# Changing a minibinder against a peptidase inhibitor of family I36

A phenylalanine sat on an accessible strand of the target, a member of peptidase inhibitor family I36, offering its backbone for hydrogen bonds and its ring for packing. The fourth strand of a 77-residue minibinder paired alongside it. All structures and binding outcomes here were computed by a model, and none was measured.

Target sequence: MRLRSALLAALGAALLTATTPASASAATGQFRYDYVTEEGYEATGFLNSPPSGRCIDLPGVGEDNPQPGHSPKNRTDAPATVFTDANCEGSSFTLRPRTGGASERLKVRSVVFN

Starting binder: MRILYRILRELRRKYPDYEVLYAIERYEDGTLVRVVVAIRNGEKKYYLIILRKDENGKPRLYEYYSENAEDLIKYLQ

Here is the predicted structure of the unmutated complex.
């Protein structure tokens, strides 16, 4: 028996017991954004199959990071409304499904998919 | 390199009940760190964090978020 096979089987079983079915209200696809960590590392964040209808604070660009996210790209099947502040507050802009995107001038800290 | 330590500390501050489900470091293909973190006790939030060198040899962070663990499993090979 290979140890790798035992690990993969155990992880798969744990994921199956811990997983829920995909939400009926989830967008299909991926949303990405760029940011810089507090330590100065350049970073890219991805939201995979994000839930619809509720605000998502973008990981890594909460209020404790002085630099917001930027350059969002919407590769999901739902419109994405991005916000300058956390909790879907502040100025907003809606990115079209599948092709929506913006330059580094669009600053983002939260998003909702409708 | 302290990027992983900072990330885990930020998650602990925001979600004090997080658990590390899986952590692998490998050096092939420029990958420096790979960590999967889950937050339990009422929420299923999964983060996959990959630190690897970009085309200029500089470390770059990639952070994947999903509320479905299966969306991240493809990166655990």
């Amino acid at each position: 028996m290979r140890l790798r096979s035992a690990l993969l089987a155990a992880l798969g079983a744990a994921l199956l017991t811990a997983t829920t079915p995909a939400s009926a209200s989830a967008a299909t696809g991926q949303f990405r954004y760029d940011y810089v960590t507090e330590e100065g590392y350049e970073a890219t964040g991805f939201l995979n199959s994000p839930p619809s209808g509720r605000c998502i604070d973008l990981p890594g660009v909460g209020e404790d990071n002085p630099q917001p996210g930027h350059s969002p790209k919407n590769r999901t099947d739902a419109p994405a409304t991005v916000f300058t502040d956390a909790n879907c507050e502040g100025s907003s802009f809606t990115l079209r499904p599948r092709t929506g995107g913006a330059s580094e001038r669009l600053k983002v800290r939260s998003v909702v998919f409708n | 390199m302290r990027i992983l330590y900072r990330i885990l500390r930020e998650l602990r501050r925001k979600y004090p009940d997080y658990e590390v489900l899986y952590a692998i470091e490998r050096y092939e293909d420029g990958t420096l760190v790979r960590v999967v973190v889950a937050i339990r006790n009422g929420e299923k939030k999964y983060y996959l964090i990959i630190l690897r060198k970009d085309e200029n040899g500089k470390p770059r962070l990639y952070e994947y978020y999903s509320e479905n663990a299966e969306d991240l499993i493809k990166y655990l090979q």

Every change was made in the binder, and each mutant was compared with the parent, the best design up to that point.

## Mutant 1

Methionine 1 went to arginine, isoleucine 3 to tyrosine and arginine 60 to aspartate. Met1 had no steady partner and Ile3 grazed target Tyr41, while Arg60, on strand 4, formed a salt bridge with target Asp34 and contacted Glu42 through Thr44.

The mutant scored far below the parent and could not be placed reliably. Aspartate may have been repelled by this acidic patch, though that change was not isolated.

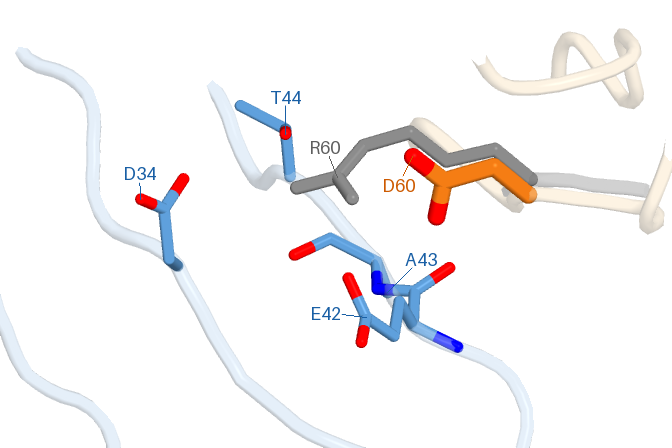
Arginine 60 (gray) to aspartate (orange), overlaid on the parent's pose, with target Asp34 and Glu42 in blue. In every panel, a dashed line is a polar contact in that particular model; the text goes by what most predictions agree on, which may be fewer bonds.

## Mutant 2

Arginine 60 changed to asparagine, leucine 61 to aspartate and glutamate 70 to glutamine. Next to Arg60's salt bridge, Leu61 paired its backbone with target Glu42 and Thr44 and rested on Ala43; Glu70 was free.

Predicted binding diminished sharply, leaving no trustworthy pose. Burying a charge at position 61 might have disturbed the strand pairing.

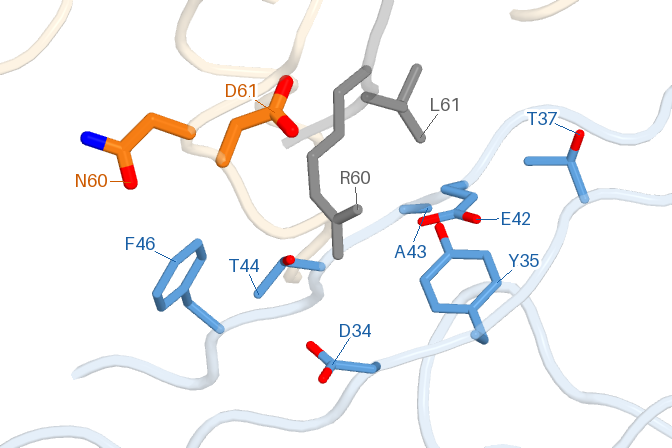
Arginine 60 to asparagine and leucine 61 to aspartate, overlaid on the parent's pose near target Glu42 through Thr44.

## Mutant 3

The changes were lysine 44 to methionine, tyrosine 65 to isoleucine and serine 66 to asparagine. Tyr65 paired with target Phe46 and Asn48 and lay against Leu47 and Pro59. Binder Ser66 brushed target Asn48, and Lys44 had no partner.

These were expected to hurt greatly. No dependable pose emerged, perhaps because isoleucine lacked the ring's reach.

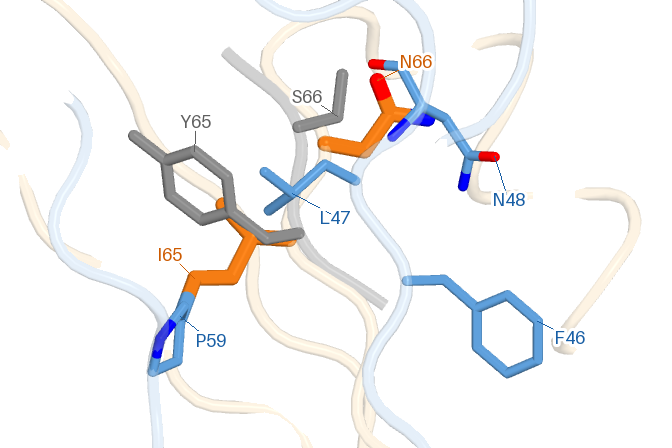
Tyrosine 65 to isoleucine and serine 66 to asparagine, beside target Leu47, Asn48 and Pro59.

## Mutant 4

Tyrosine 64 went to histidine, glutamate 67 to isoleucine and aspartate 71 to glutamine. Respectively, they had packed against target Phe46, formed a salt bridge with Arg54 and touched Asn48.

The result fell far below the parent, its placement uncertain. Altering aromatic packing while removing a charge pair was probably too disruptive.

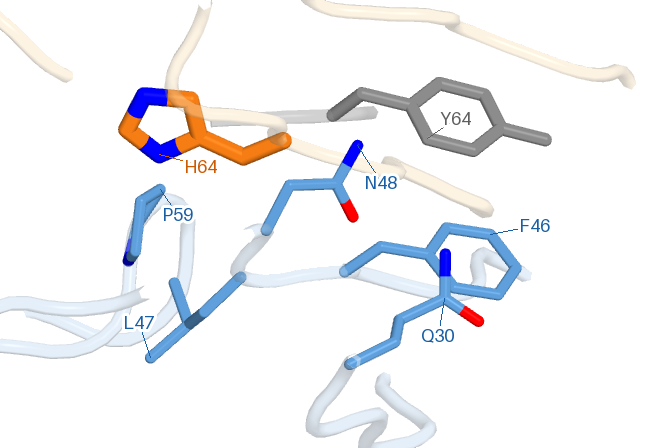
Tyrosine 64 to histidine, overlaid on the parent's pose near target Phe46.

## Mutant 5

Glutamate 10 changed to lysine, leucine 61 to isoleucine and glutamate 63 to tyrosine. Glu10, on helix 1, sat near the like-charged target Glu38. On the pairing strand, Leu61 touched target Ala43 and Glu63 hydrogen-bonded to target Tyr35.

This mutant scored above the parent and replaced it. In a shifted pose, Lys10 formed a salt bridge with target Glu38, and Tyr63 met target Pro59 and Gly60. The strand pairing held, although Arg60 lost its bridge to target Asp34. Better charge matching or the added packing could explain the gain.

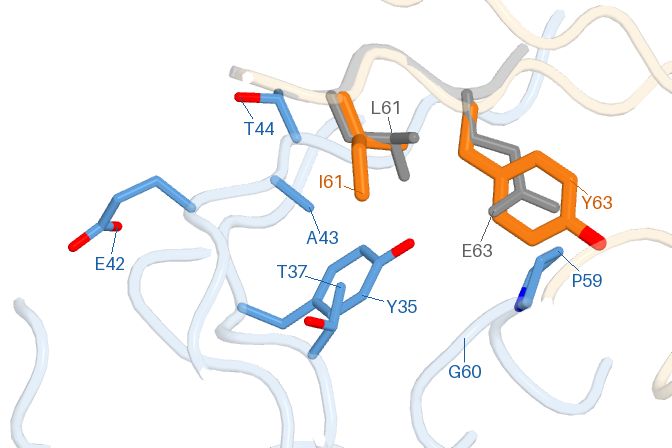
Glutamate 63 to tyrosine and leucine 61 to isoleucine, with target Tyr35, Ala43 and Pro59.

## Mutant 6

Arginine 6 went to methionine, tyrosine 47 to glutamine and serine 66 to glutamine. In that order, they had supplied a salt bridge to target Glu39, packing against Pro59 and a hydrogen bond to the Asn48 backbone.

The set was predicted to diminish binding severely. No reliable pose remained to show which loss mattered.

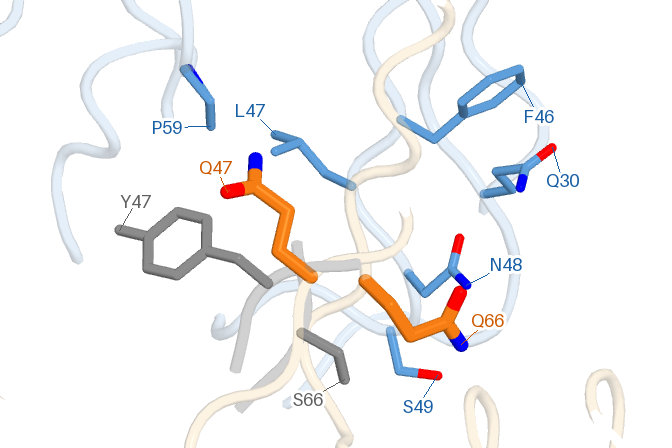
Serine 66 and tyrosine 47 each to glutamine, overlaid on the parent's pose near target Asn48 and Pro59.

## Mutant 7

The changes were isoleucine 3 to valine, glutamate 28 to aspartate and tyrosine 62 to tryptophan. Ile3 had touched target Tyr41, Glu28 lay free in a loop, and Tyr62 covered target Thr44 and Phe46.

They were expected to help and were carried forward. The pose shifted, setting Val3 against target Thr37, Glu39 and Tyr41, while Trp62 stayed on target Phe46. The smaller valine possibly let helix 1 settle closer.

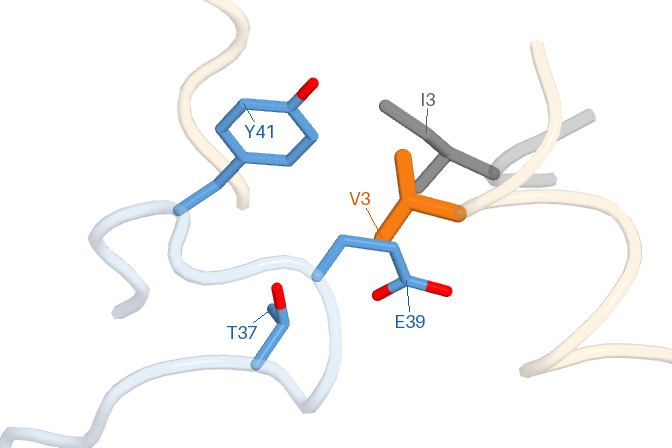
Isoleucine 3 to valine near target Thr37, Glu39 and Tyr41, with the old binder overlaid on the new pose.

## Mutant 8

Arginine 2 went to isoleucine, alanine 38 to valine and tryptophan 62 to tyrosine. Arg2 had grazed target Glu39, Ala38 had no partner, and Trp62 lay on target Phe46.

The mutant scored below the parent. Tyr62 kept that contact and the other new residues made none, but binder Arg6 stopped packing against target Glu38. The contacts offered no clear cause.

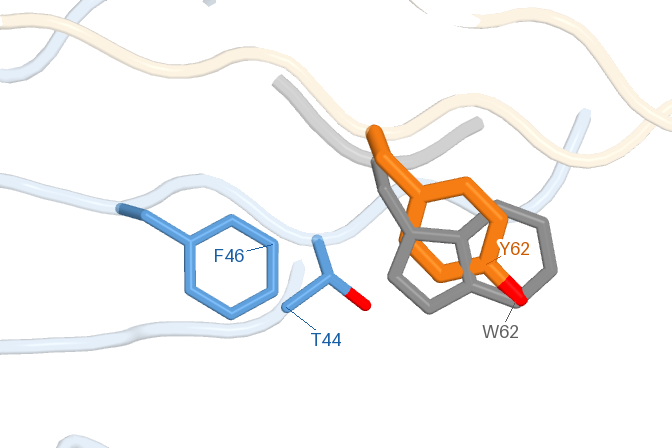
Tryptophan 62 to tyrosine, beside target Thr44 and Phe46.

## Mutant 9

Arginine 26 changed to alanine and glutamate 67 to lysine. Arg26 had no steady contact, whereas Glu67, in a loop, engaged target Pro51 and Arg54.

Predicted binding dropped steeply. The binder took a different pose, with Ala26 on target Ala43 and Lys67 unpartnered. Repulsion between the lysine and target Arg54 was a likely contributor.

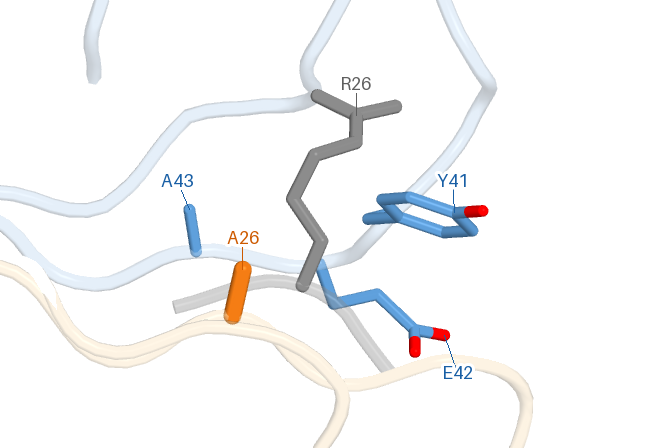
Arginine 26 to alanine near target Ala43, with the old binder overlaid on the new pose.

## Mutant 10

Tyrosine 22 went to phenylalanine, lysine 44 to asparagine and serine 66 to tyrosine. Tyr22 had brushed target Leu8, Lys44 was free, and Ser66 bonded to the backbone of target Asn48.

This scored far below the parent, without a credible pose. Every larger replacement for Ser66 had accompanied a collapse, suggesting limited room, though none was tested alone.

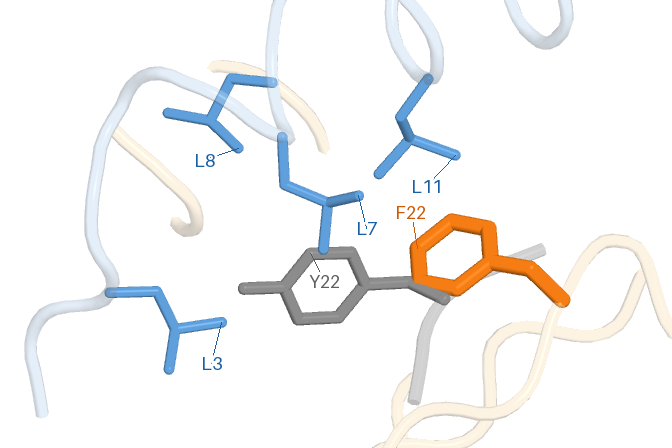
Tyrosine 22 to phenylalanine, near target Leu7, Leu8 and Leu11.

## Mutant 11

The changes were lysine 45 to tryptophan, tyrosine 64 to phenylalanine and leucine 72 to isoleucine. Respectively, these had sat near the like-charged target Arg54, rested on Phe46 and skimmed Asn48.

They were expected to hurt badly, and the binder's position became uncertain. Tryptophan's bulk may have outweighed any relief from repulsion.

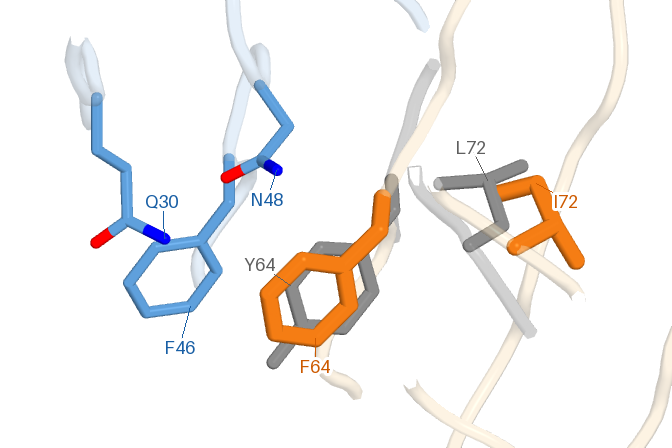
Tyrosine 64 to phenylalanine and leucine 72 to isoleucine, with target Gln30, Phe46 and Asn48.

## Mutant 12

Leucine 21 changed to lysine and isoleucine 61 to leucine. Leu21, on strand 1, had grazed target Leu11, while Ile61 paired with the target strand and touched Ala43.

The pair was predicted to boost binding, making this the new parent. Leu61 kept the same contacts, and Lys21 only brushed target Ala13. However, a shift brought binder Ala23 and Glu25 onto Leu7 of the target's hydrophobic helix, so the benefit may have been indirect.

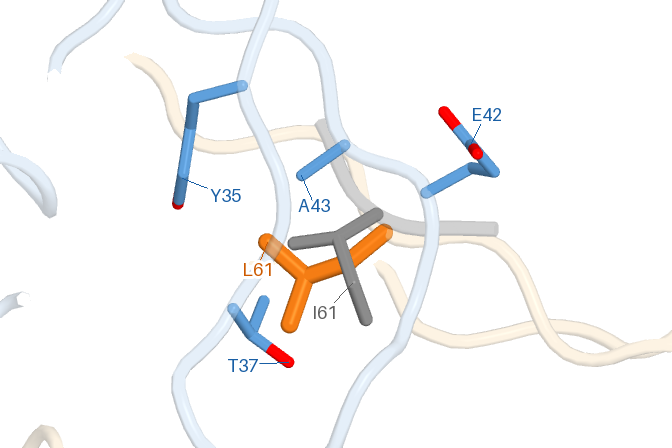
Isoleucine 61 to leucine, beside target Glu42 and Ala43.

## Mutant 13

Valine 33 went to methionine, tyrosine 46 to phenylalanine and tyrosine 63 to leucine. Val33 had met target Leu7, Tyr46 target Leu11 and Ala14, and Tyr63 target Pro59 and Gly60.

The mutant scored below the parent. Contact with target Leu7 loosened at Met33, Phe46 of the binder missed target Ala14, and Leu63 missed target Gly60. Several small packing losses probably added up.

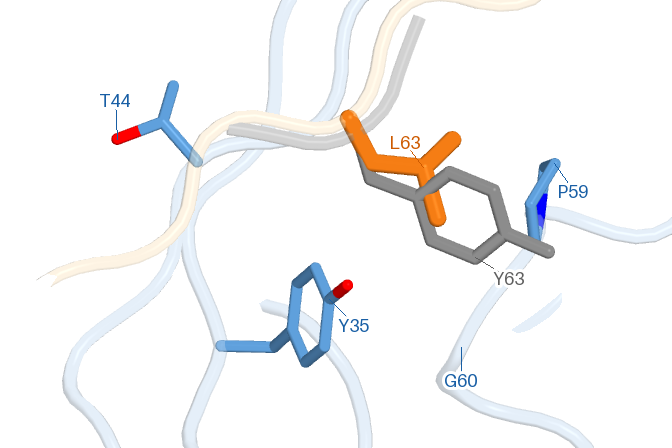
Tyrosine 63 to leucine, with target Pro59 and Gly60.

## Mutant 14

Alanine 23 changed to glutamate, lysine 44 to leucine and tyrosine 63 to leucine. Ala23 had lain on target Ala6 and Leu7, Lys44 now bonded to the backbone of target Ala14 and Thr17, and Tyr63 covered target Pro59 and Gly60.

Predicted binding diminished. Glu23 moved to target Ala10, Leu44 traded hydrogen bonds for contact with target Ala18, and Leu63 again missed target Gly60. That repeated loss hinted that tyrosine's reach was useful.

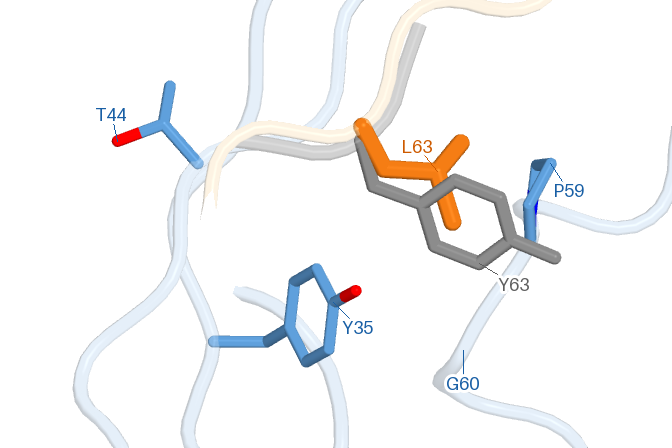
Tyrosine 63 to leucine, among target Tyr35, Thr44, Pro59 and Gly60.

## Mutant 15

Valine 3 went to isoleucine, lysine 10 to glutamate and tryptophan 62 to tyrosine. Val3 had touched target Glu39 and Tyr41, Lys10 bridged to target Glu38 and Asp64, and Trp62 lay on target Phe46.

This scored about level with the parent, which was retained. Ile3 added target Thr37, Tyr62 kept the ring contact, and Glu10 faced like charges. Neither Lys10 nor Trp62 therefore seemed essential; exposed salt bridges often contribute little because water competes for the charges.

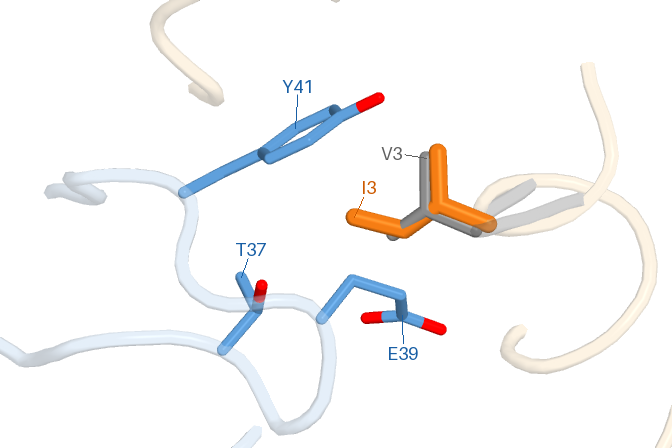
Valine 3 to isoleucine, beside target Thr37, Glu39 and Tyr41.

## Mutant 16

The changes were glutamate 25 to isoleucine, asparagine 41 to leucine and tryptophan 62 to serine. Glu25 had rested on target Arg4 and Leu7, Asn41 was free, and Trp62 covered target Phe46.

They were expected to hurt greatly. In a shifted pose, Ile25 lost contact and Arg6 lost its bridge to target Glu38. Ser62 still touched target Phe46, but presumably buried much less surface than either aromatic residue had.

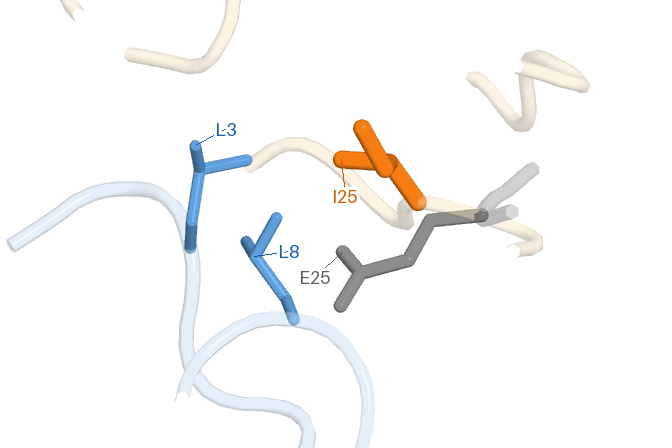
Glutamate 25 to isoleucine near target Leu3 and Leu8, with the old binder overlaid on the new pose.

## Mutant 17

Glutamate 25 changed to lysine, tyrosine 46 to lysine and alanine 69 to proline. All had faced the target helix, at Leu7, Leu11 and Leu15 respectively.

The mutant scored far below the parent. Lys25 kept target Leu7, and Lys46 and Pro69 touched target Leu15, but binder Ala23 lost its packing. Lysine probably suited this greasy surface poorly, and proline may have strained helix 2.

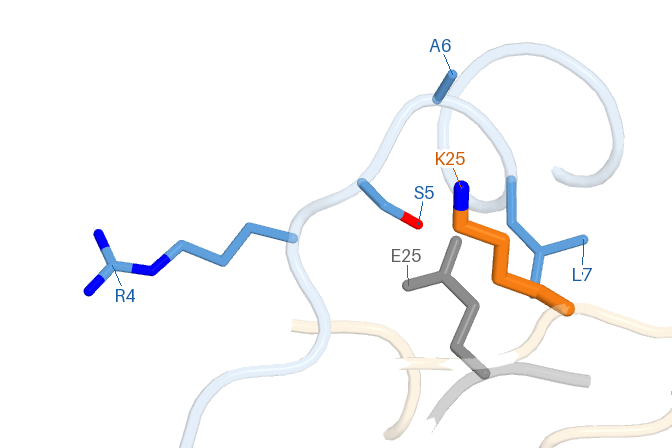
Glutamate 25 to lysine, near target Arg4 and Leu7.

## What the predictions favored

Mutant 12 was the best design, scoring far above the start. It carried Val3, Lys10, Lys21, Asp28, Trp62 and Tyr63, with Leu61 restored.

Final binder: MRVLYRILRKLRRKYPDYEVKYAIERYDDGTLVRVVVAIRNGEKKYYLIILRKDENGKPRLWYYYSENAEDLIKYLQ

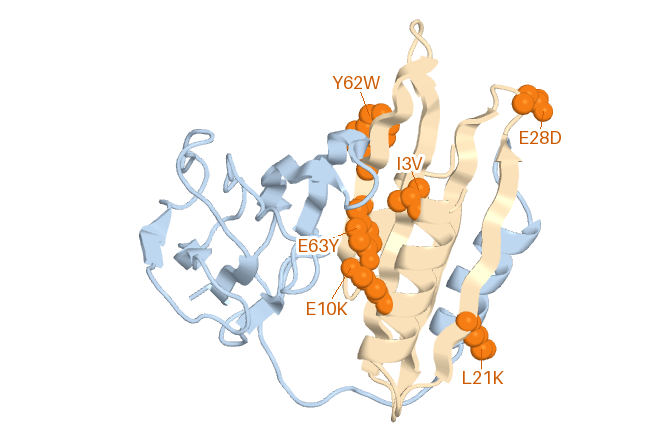
The final complex, with the target pale blue, the binder pale orange and side chains differing from the start as orange spheres.

The predictions favored a binder strand whose backbone, at positions 61, 63 and 65, paired with target Glu42 through Asn48. They favored leucine or isoleucine at 61, aromatic rings at 62 and 64 against target Phe46, and tyrosines at 63 and 65. Beyond these came a small serine at 66 and an acid at 67 facing target Arg54. Binder Ala23, Val33 and Tyr46 covered the target's hydrophobic helix, with Lys44 bonding to its backbone, while Arg6 met target Glu38 and Glu39.

Because changes came in groups, each preference remained an inference. The predictions disfavored mutants with aspartate at binder position 60 or 61, a small residue at 62, bulk at 66, a positive charge at 67, or charges at 23 and 46 against the target helix.